# Design review: an 82-residue minibinder against a phage tail assembly chaperone-like protein

## The target and its site

The target was a phage tail assembly chaperone-like domain-containing protein from unclassified Pseudomonas; the sequence shown may be one domain of it. The structures and outcomes below are all computed by a structure prediction model, and no experiment has tested them.

Target sequence: MPALVDVADQDDERAADEERYWRDTEIESIKWLRERHRDETEQAQKNTLTVDQYKELLAYIQTLRDWPQLEGFPGAEHRPVAPPWIAEHIRSGH

The site combined a helical face, running from target Asp52 to Thr63, with a loop from target Glu71 to Pro83 and the start of the helix at Pro84. It therefore offered charged residues (Asp52, Lys55, Glu56), a nonpolar patch around Ala59 and Tyr60, and a proline-rich stretch beside Val81.

Starting binder: SEEELVISVEEMKEFMRLYMELMRHAKGDPILKNQFFRILRTVANFPLSPAEKLRTLIRWFSALLEAYKKRKAEEGGGGAQQ

Predicted starting complex, target first:
């Protein structure tokens, strides 16, 4: 029984490591939108994101930071969902 | 602010309409069902007021319903238009 328990513990740690990596990668892929919004505001330019979109972006980023403490972690099927408009901007930013 | 804490009757009606329509479709669509409940869980965890969460759900459920209808039209519309 100890070997079975050890294997289950290793699988849980691997899943948690994978989900922390996914979370870090996800934040990195979208944080430029936050930086652009801040730059546009400081330069008194028209913001690319609406006020509601910016609020959703910030909430999503904070939820990603909290992912390891949320229910469902480290189940990939329970990952936080990105705002639906975000894919359009990621494609445009490349 | 006071507007962040107040939900209008019209907002509540729109949310209920979207919720019920999505649930009706989710009975036969596991992909939609999964996305519907993940959106609920995600927005529930947002650091937003209850009113802001409801408005977010209206926007995200509207987008989900639109995407679902587009997917179904493409699947069912394999035949040509008249």
């Amino acid at each position: 029984m100890p070997a079975l328990v050890d294997v289950a513990d290793q699988d849980d740690e691997r899943a948690a490591d994978e989900e922390r990596y996914w979370r870090d990668t996800e934040i990195e892929s979208i944080k430029w939108l936050r930086e652009r919004h801040r730059d546009e505001t400081e330069q008194a330019q028209k913001n690319t994101l609406t006020v509601d979109q910016y609020k959703e972006l910030l909430a999503y980023i904070q939820t990603l930071r909290d992912w390891p403490q949320l229910e469902g972690f480290p189940g990939a099927e329970h990952r936080p969902v990105a705002p639906p408009w975000i894919a359009e901007h990621i494609r445009s930013g490349h | 602010s006071e507007e962040e804490l107040v939900i209008s009757v019209e907002e509540m009606k729109e949310f209920m309409r979207l919720y019920m329509e999505l649930m009706r479709h989710a009975k036969g669509d596991p992909i939609l069902k999964n996305q519907f409940f993940r959106i609920l869980r995600t927005v529930a965890n947002f650091p937003l007021s209850p009113a802001e969460k409801l408005r977010t759900l209206i926007r995200w459920f509207s987008a989900l319903l639109e995407a679902y209808k587009k997917r179904k039209a493409e699947e069912g519309g394999g035949g040509a238009q008249q």

The binder met this site with its second helix, its third helix and the loop between them. Each round made two swaps on the current lead, which at first was this starting design.

## Round 1: Thr42 to Glu, Ala63 to Tyr

Binder Thr42, on helix 2, packed against target Pro80 and hydrogen-bonded to the backbone of target Val81. Binder Ala63, on helix 3, sat against target Pro84. The swaps put an acid at the first position and a bulky aromatic at the second.

Predicted effect on affinity, Thr42 to Glu with Ala63 to Tyr: strongly detrimental. The lead was unchanged. The model could not place the variant reliably, so its new contacts are unknown. Charge at one small site and bulk at the other may both have been unwelcome, but the round cannot separate them.

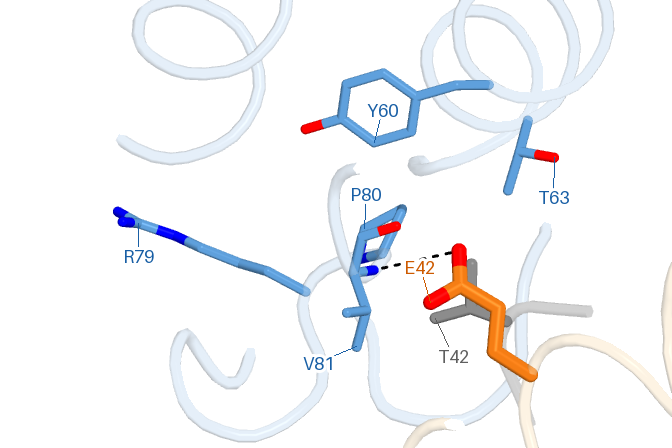
Thr42 to Glu on the binder, with target residues Tyr60, Thr63, Arg79, Pro80 and Val81; the old side chain is gray, the new one orange and the target's residues blue. Dashes in these pictures mark polar contacts in a single prediction; the discussion ignores those that don't recur across predictions.

## Round 2: Asn45 to Trp, Phe46 to Thr

Binder Asn45, at the end of helix 2, made only marginal contact with target Thr63 and Leu70. Binder Phe46, in the loop, packed on target Ala59, Tyr60 and Thr63. One swap added a large aromatic; the other removed one.

Carrying Asn45 to Trp and Phe46 to Thr, the binder was predicted to form an interaction with the target that was weaker than that of the current lead. The lead stayed. Trp45 reached target Thr63, Trp67, Leu70 and Pro80, while Thr46 kept only Ala59. The new contacts evidently did not make up the difference, perhaps because the smaller, more polar Thr46 covered less of the nonpolar patch.

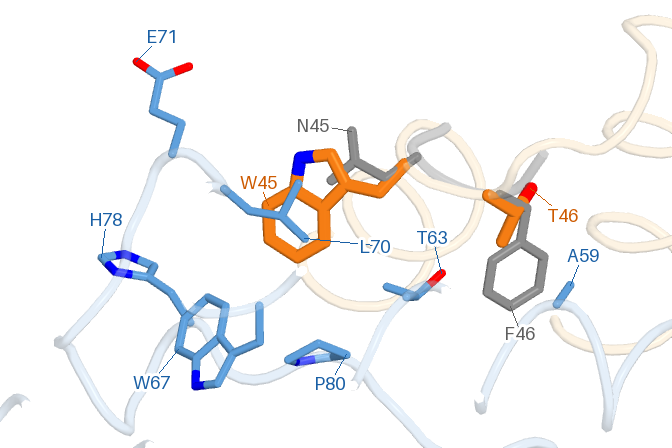
Asn45 to Trp and Phe46 to Thr, with target residues Ala59, Thr63, Trp67, Leu70, Glu71, His78 and Pro80.

## Round 3: Thr42 to Ile, Arg59 to Glu

Thr42 was tested again, this time with a nonpolar side chain that cannot hydrogen-bond to target Val81. Binder Arg59, on helix 3, packed on target Asp52 and formed salt bridges with target Asp52 and Glu56; the swap reversed its charge.

For the binder in complex with the target, the Thr42 to Ile and Arg59 to Glu variant was predicted to be an affinity-reducing change, and a large one. It was not carried forward. No dependable binding pose emerged. Placing an acid opposite two target acids would be expected to repel, though the Thr42 swap may have contributed.

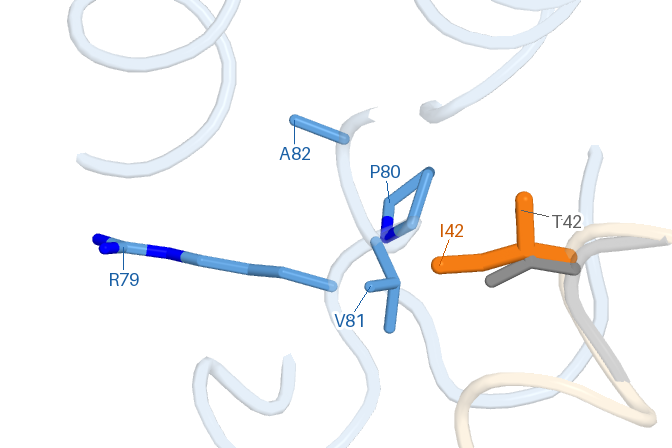
Thr42 to Ile, laid onto the earlier design's pose, with target residues Arg79, Pro80, Val81 and Ala82.

## Round 4: Phe46 to Tyr, Leu48 to Ile

Phe46 still packed on target Ala59, Tyr60 and Thr63. Leu48, two residues along the same loop, had no lasting contact with the target. Both swaps were conservative: one added a hydroxyl, the other only changed the branching.

In terms of binding the target, Phe46 to Tyr with Leu48 to Ile presumably made the binder far inferior to the current lead, which was kept. The predicted complex was too uncertain to read contacts from. The added polarity at position 46 may have mattered, but nothing here explains so large a drop from such small changes.

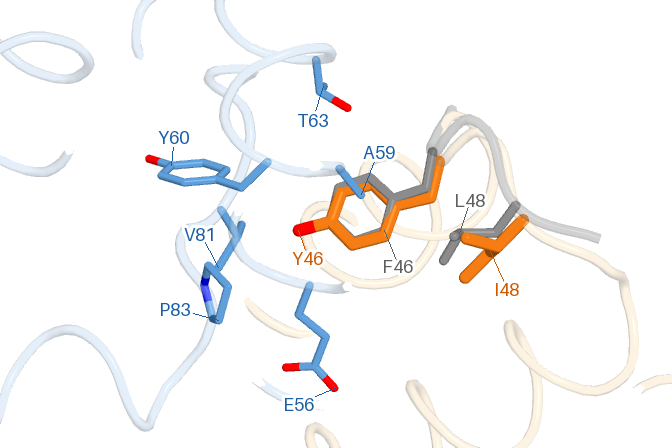
Phe46 to Tyr, with target residues Glu56, Ala59, Tyr60, Thr63, Val81 and Pro83.

## Round 5: Glu52 to Lys, Trp60 to Phe

Binder Glu52, on helix 3, formed a salt bridge with target Lys55. Binder Trp60, further along that helix, hydrogen-bonded to target Glu56 and packed on target Glu56, Val81, Ala82, Pro83 and Pro84. The swaps reversed a charge and replaced Trp with a smaller aromatic that cannot hydrogen-bond through its side chain.

Predicted effect on affinity, Glu52 to Lys with Trp60 to Phe: strongly detrimental. The lead held. The model settled on no trustworthy arrangement. Lysine facing target Lys55 should repel, and Phe60 could not replace the hydrogen bond; either or both may lie behind the loss.

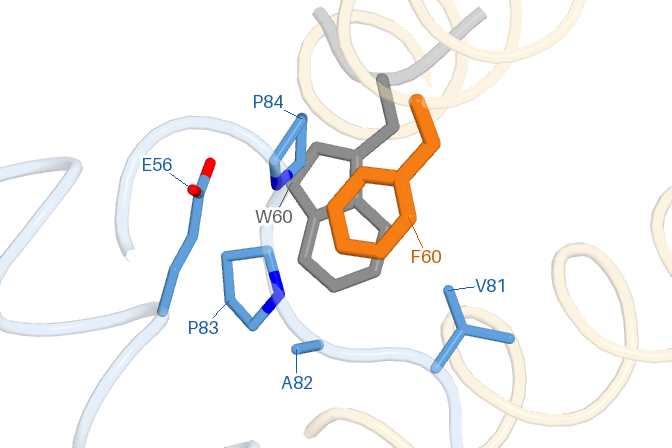
Trp60 to Phe, with target residues Glu56, Val81, Ala82, Pro83 and Pro84.

## Round 6: Arg41 to Gln, Phe46 to Tyr

Binder Arg41, on helix 2, hydrogen-bonded to target His78. The swap to Gln removed its charge but left it polar. Phe46 to Tyr returned with this different partner.

Carrying Arg41 to Gln and Phe46 to Tyr, the binder was predicted to form an interaction with the target that was far weaker than that of the current lead. Neither swap was kept. Again the pose was unreliable. Tyr46 was common to this round and round 4, which hints at a problem there without proving it.

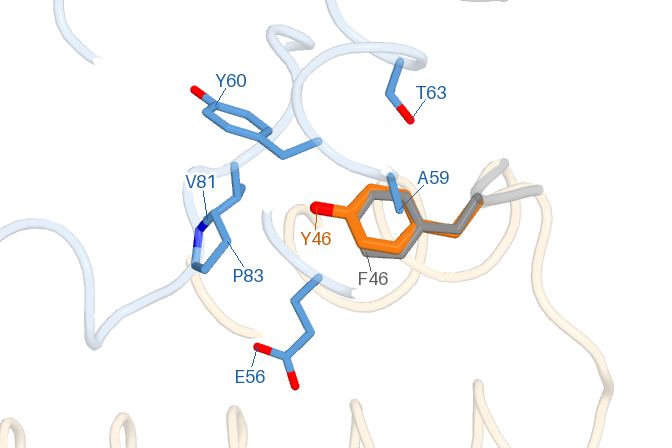
Phe46 to Tyr, with target residues Glu56, Ala59, Tyr60, Thr63, Val81 and Pro83.

## Round 7: Phe46 to Tyr, Leu48 to Trp

Tyr46 was now paired with a large aromatic at position 48, where Leu48 had made no steady contact with the target.

For the binder in complex with the target, the Phe46 to Tyr and Leu48 to Trp variant was predicted to be an affinity-reducing change. The lead remained in place. This time the contacts could be read: Trp48 packed on target Lys55, Glu56 and Ala59, but Tyr46 kept only Ala59. Position 48 could evidently reach the target, and the reduced contact at position 46 may have outweighed that gain.

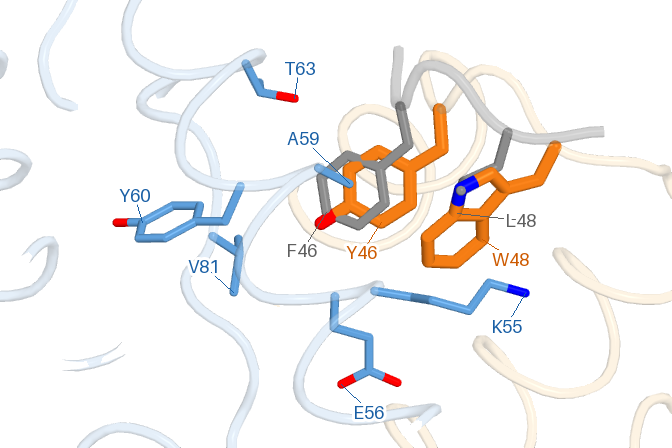
Phe46 to Tyr and Leu48 to Trp, with target residues Lys55, Glu56, Ala59, Tyr60, Thr63 and Val81.

## Round 8: Thr42 to Ile, Glu52 to Asp

Thr42 to Ile came back, removing the side chain that bonded to the backbone of target Val81. Glu52 to Asp kept the negative charge facing target Lys55 but on a shorter side chain.

In terms of binding the target, Thr42 to Ile with Glu52 to Asp presumably made the binder far inferior to the current lead, so that design stood. No pose was firm enough to interpret. Loss of the position 42 hydrogen bond is a plausible cause, and the shorter acid may also have reached target Lys55 less well.

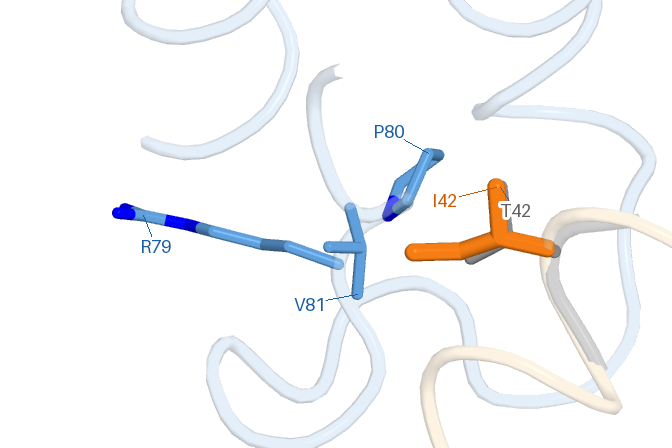
Thr42 to Ile, laid onto the earlier design's pose, with target residues Arg79, Pro80 and Val81.

## Round 9: Glu4 to Asp, Phe46 to Asn

Binder Glu4, in a loop near the start of the chain, had no steady contact with the target, and its swap preserved the charge. Phe46 to Asn replaced an aromatic that packed on target Ala59, Tyr60 and Thr63 with a small polar side chain.

Predicted effect on affinity, Glu4 to Asp with Phe46 to Asn: strongly detrimental. The lead did not change. The model offered no confident view of the complex. The likelier culprit is Asn46, which is poorly suited to a nonpolar patch.

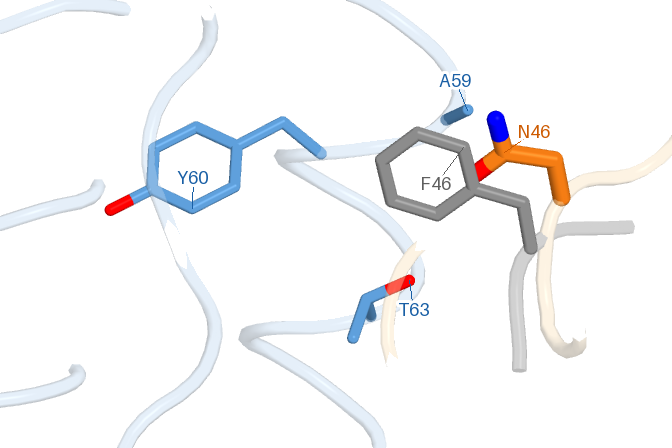
Phe46 to Asn, with target residues Ala59, Tyr60 and Thr63.

## Round 10: Phe46 to His, Leu48 to Phe

The Phe46 swap kept an aromatic ring but made it more polar. At position 48, Leu, with no steady target contact, gave way to a larger aromatic.

Carrying Phe46 to His and Leu48 to Phe, the binder was predicted to form an interaction with the target that was far weaker than that of the current lead. Both swaps were dropped. Phe48 packed on target Lys55 and Ala59, whereas His46 retained only Ala59. The polar ring may have suited the patch less well than Phe.

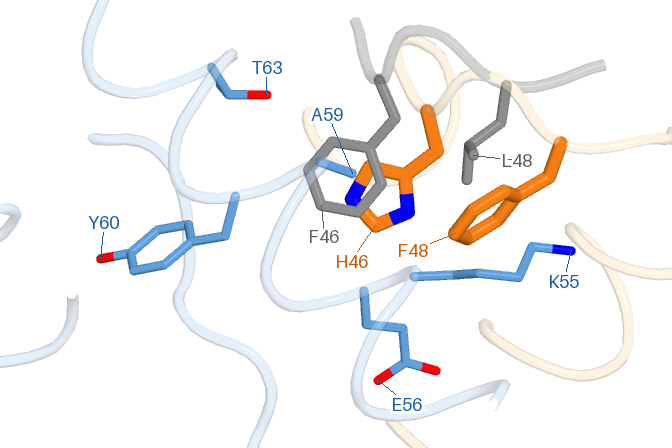
Phe46 to His and Leu48 to Phe, with target residues Lys55, Glu56, Ala59, Tyr60 and Thr63.

## Round 11: Phe46 to Tyr, Arg59 to Lys

Tyr46 appeared once more, beside a swap that kept the positive charge at position 59, where Arg59 bridged target Asp52 and Glu56.

For the binder in complex with the target, the Phe46 to Tyr and Arg59 to Lys variant was predicted to be an affinity-reducing change, again a large one. The lead was retained. The pose could not be trusted. Positive charge at position 59 was evidently not enough to rescue this pair, but the round does not show which swap did the harm.

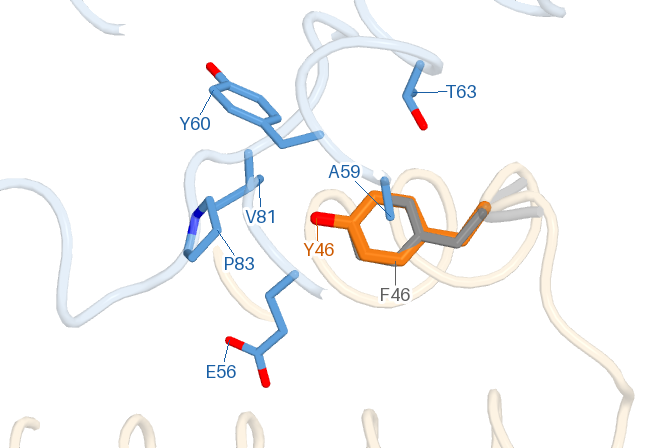
Phe46 to Tyr, with target residues Glu56, Ala59, Tyr60, Thr63, Val81 and Pro83.

## Round 12: Lys33 to Ala, Gln35 to Leu

Both residues lay on helix 2, and neither Lys33 nor Gln35 had a steady contact with the target. The swaps replaced a charged and a polar side chain with nonpolar ones.

In terms of binding the target, Lys33 to Ala with Gln35 to Leu presumably made the binder superior to the current lead, and this variant became the new lead. Leu35 now packed on target Val81, while Ala33 still touched nothing steadily. A nonpolar contact with Val81 is a reasonable explanation, though the effect of Ala33 was not isolated.

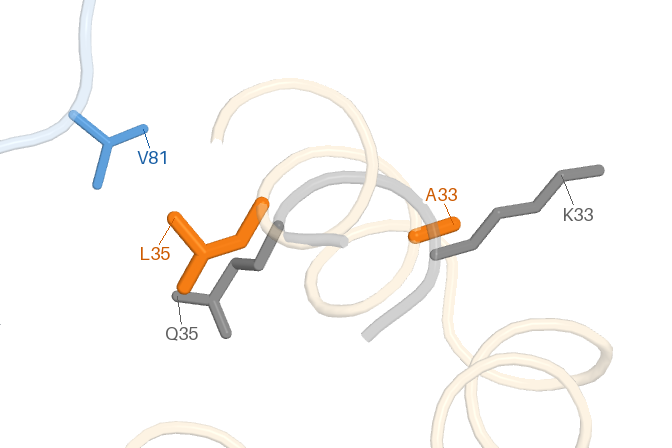
Gln35 to Leu and Lys33 to Ala, with target residue Val81.

## Round 13: Glu52 to His, Trp60 to Arg

In the new lead, Glu52 still bridged target Lys55, and Trp60 still combined its hydrogen bond to target Glu56 with packing along Val81 to Pro84. The swaps removed the acid and replaced the large aromatic with a charged chain.

Predicted effect on affinity, Glu52 to His with Trp60 to Arg: strongly detrimental. The round 12 design stayed in front. No reliable pose was found. Losing the acid opposite Lys55 and the aromatic beside the prolines could each have hurt.

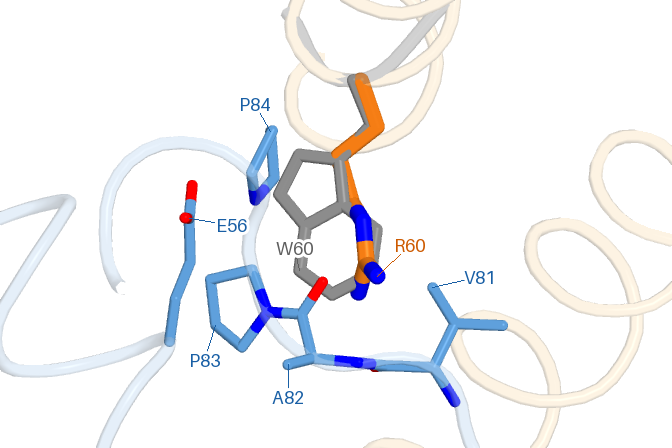
Trp60 to Arg, laid onto the earlier design's pose, with target residues Glu56, Val81, Ala82, Pro83 and Pro84.

## Round 14: Arg41 to Glu, Glu52 to Gln

In this lead, Arg41 hydrogen-bonded to both target His78 and the backbone of target Glu71. Its swap reversed the charge. Glu52 to Gln neutralized the partner of target Lys55.

Carrying Arg41 to Glu and Glu52 to Gln, the binder was predicted to form an interaction with the target that was weaker than that of the current lead, which was kept. Glu41 held the bond to His78 but lost the one to Glu71, and Gln52 made only slight contact with Lys55. The missing salt bridge and hydrogen bond together fit the result.

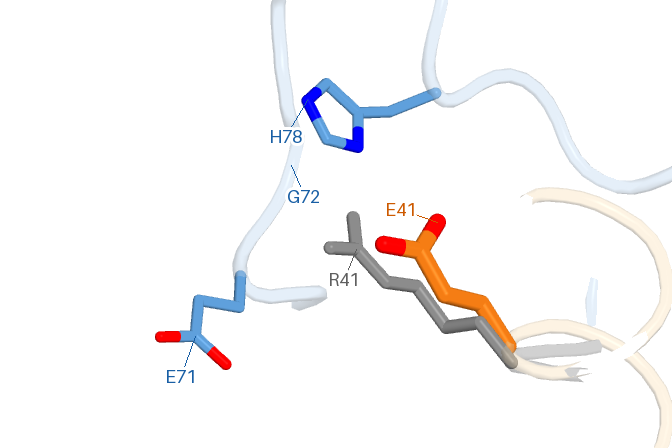
Arg41 to Glu, with target residues Glu71, Gly72 and His78.

## Round 15: Ile39 to Thr, Leu48 to Phe

Binder Ile39, on helix 2, packed on target Val81; Thr is smaller and more polar. Leu48 to Phe returned, now with Phe46 left in place.

For the binder in complex with the target, the Ile39 to Thr and Leu48 to Phe variant was predicted to be an affinity-enhancing change, and it became the new lead. Phe48 packed on target Lys55 and Ala59. Thr39 retained only a faint contact with Val81, and neighboring Pro47 no longer packed on Ala59. The added aromatic contact probably helped, but the contacts give no clear role to Thr39.

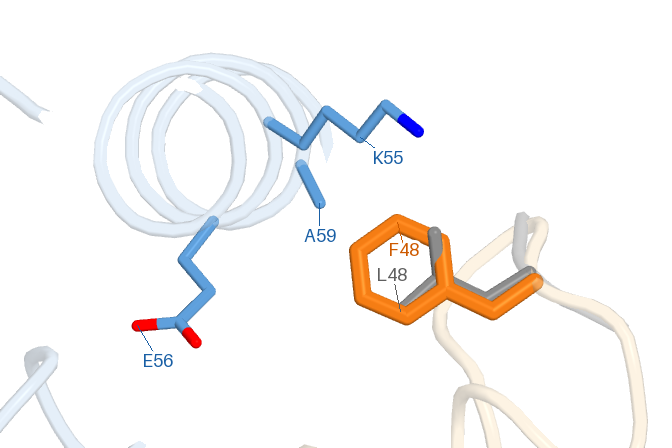
Leu48 to Phe, with target residues Lys55, Glu56 and Ala59.

## Round 16: Thr42 to Tyr, Phe46 to Trp

In this lead, Thr42 kept its hydrogen bond to the backbone of target Val81, and Phe46 packed on target Ala59 and Tyr60. Both swaps brought in larger aromatics.

In terms of binding the target, Thr42 to Tyr with Phe46 to Trp presumably made the binder far inferior to the current lead. The lead was left as it was. The model found no credible placement. Excess bulk at one or both positions is a possible reason.

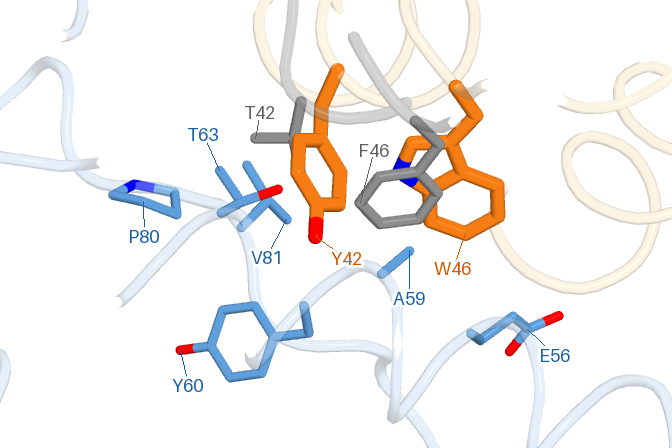
Thr42 to Tyr and Phe46 to Trp, with target residues Glu56, Ala59, Tyr60, Thr63, Pro80 and Val81.

## Round 17: Phe46 to Ser, Glu52 to Lys

The first swap reduced the aromatic on target Ala59 and Tyr60 to a small polar residue. The second reversed the charge that paired with target Lys55.

Predicted effect on affinity, Phe46 to Ser with Glu52 to Lys: strongly detrimental. Neither swap was adopted. Ser46 lost steady contact. Lys52 packed on Lys55 and found a new salt bridge with target Asp52, but binder Arg59 lost its own bridge and packing there, and Thr56 no longer packed on target Glu56. Pro47 regained Ala59 and Phe48 added Glu56. The new salt bridge seems to have replaced an old one rather than added to it.

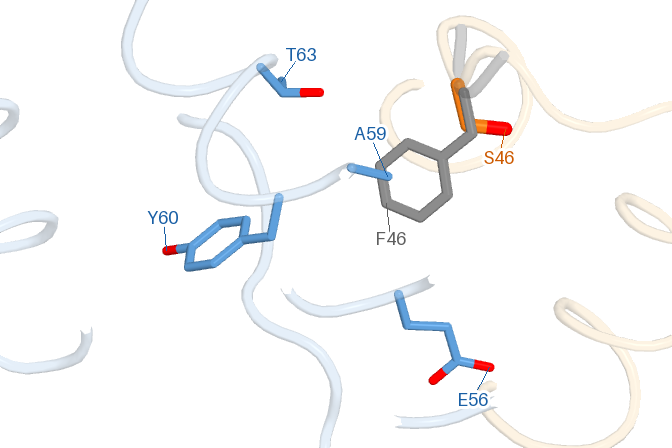
Phe46 to Ser, with target residues Glu56, Ala59, Tyr60 and Thr63.

## Round 18: Thr42 to Leu, Phe48 to Arg

Thr42 to Leu removed the hydrogen-bonding side chain at target Val81. Phe48 to Arg replaced the aromatic on target Lys55 and Ala59 with a positive charge.

Carrying Thr42 to Leu and Phe48 to Arg, the binder was predicted to form an interaction with the target that was far weaker than that of the current lead, which stood. The pose was again unreliable. Arginine near target Lys55 would be expected to repel, and the lost hydrogen bond may have added to the damage.

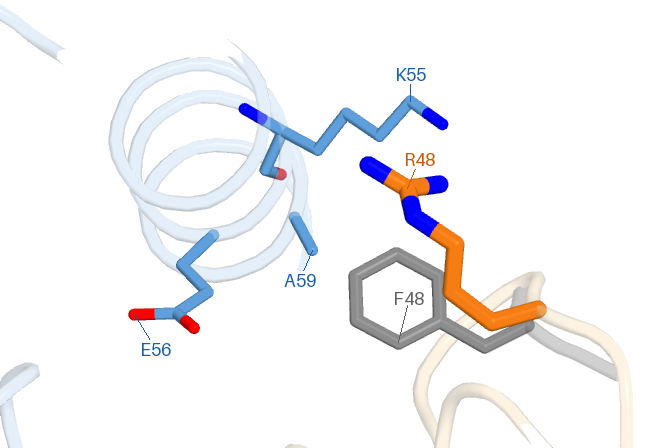
Phe48 to Arg, laid onto the earlier design's pose, with target residues Lys55, Glu56 and Ala59.

## Round 19: Phe46 to Met, Phe48 to Asp

Both loop aromatics changed together. Phe46, on target Ala59 and Tyr60, became a flexible nonpolar residue; Phe48, on target Lys55 and Ala59, became an acid.

For the binder in complex with the target, the Phe46 to Met and Phe48 to Asp variant was predicted to be an affinity-reducing change, and a large one. The lead was not replaced. Met46 kept Ala59 alone, and Asp48 had no steady contact, even with Lys55 nearby. Contacts from binder Leu35 and Trp60 to target Val81, and from Arg38 to target Arg79, also disappeared. Losing aromatic cover in the loop probably mattered most.

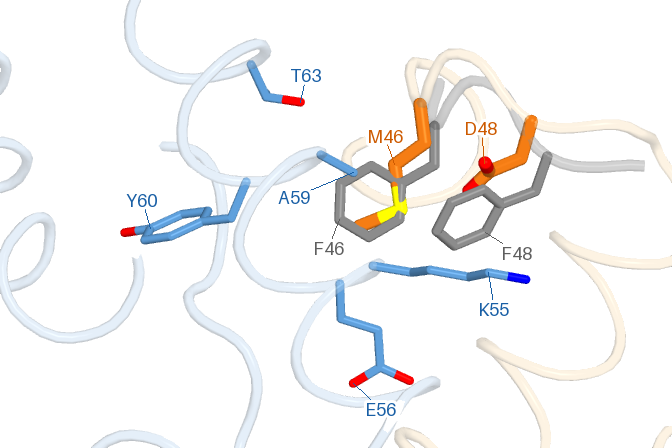
Phe46 to Met and Phe48 to Asp, with target residues Lys55, Glu56, Ala59, Tyr60 and Thr63.

## The best design

The overall best was the round 15 design, which carried Lys33 to Ala, Gln35 to Leu, Ile39 to Thr and Leu48 to Phe. It was predicted to bind far better than the starting design, with a confidently modelled interface.

Final binder: SEEELVISVEEMKEFMRLYMELMRHAKGDPILANLFFRTLRTVANFPFSPAEKLRTLIRWFSALLEAYKKRKAEEGGGGAQQ

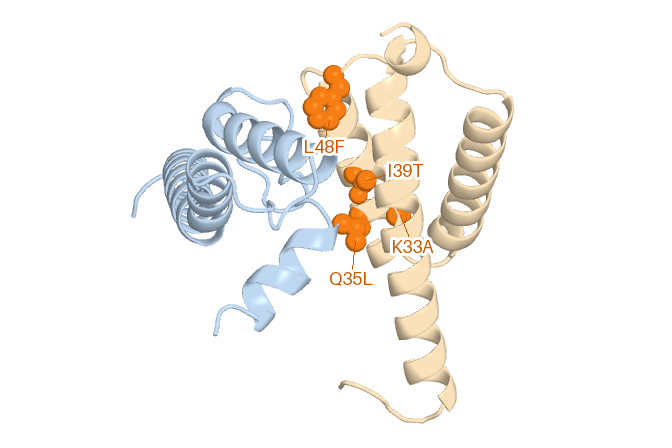
The whole final complex, with the target in pale blue, the binder in pale orange and the side chains that differ from the start as orange spheres.

## What this target wants from a binder

The predictions favor a nonpolar loop against target Ala59 and Tyr60. Phe46 was the best residue tried there: Tyr, Thr, Asn, His, Trp, Ser and Met all appeared in weaker variants, though always with a second swap. At position 48, Phe did well beside Phe46 but not beside His46, so the two are best considered together. Arg and Asp at 48 appeared only in much weaker variants.

On helix 3, the predictions favor an acid at 52 facing target Lys55, with Glu the best choice tried; Arg at 59 facing target Asp52 and Glu56; and Trp at 60, which joins target Glu56 to the proline-rich stretch. Replacements at all three accompanied losses, but never alone. Small Ala63 fits against target Pro84, and its one larger replacement, Tyr, was tested only alongside a change at 42.

On helix 2, Thr42 is worth keeping for its hydrogen bond to the backbone of target Val81, since Glu, Ile, Tyr and Leu all came with large predicted losses. Arg41 reaches the backbone of target Glu71, and Leu35 adds nonpolar contact with Val81. In the final model, Arg38 also spans target His78 to Val81, and Asn34 bonds to the backbone of target Glu77, but neither was tested by a swap.

The main things to avoid are reversed charges opposite target Lys55, Asp52 and Glu56, and polar residues in the loop's nonpolar contact. Because every round changed two residues, single swaps at 46, 48 and 52 would be the clearest next test.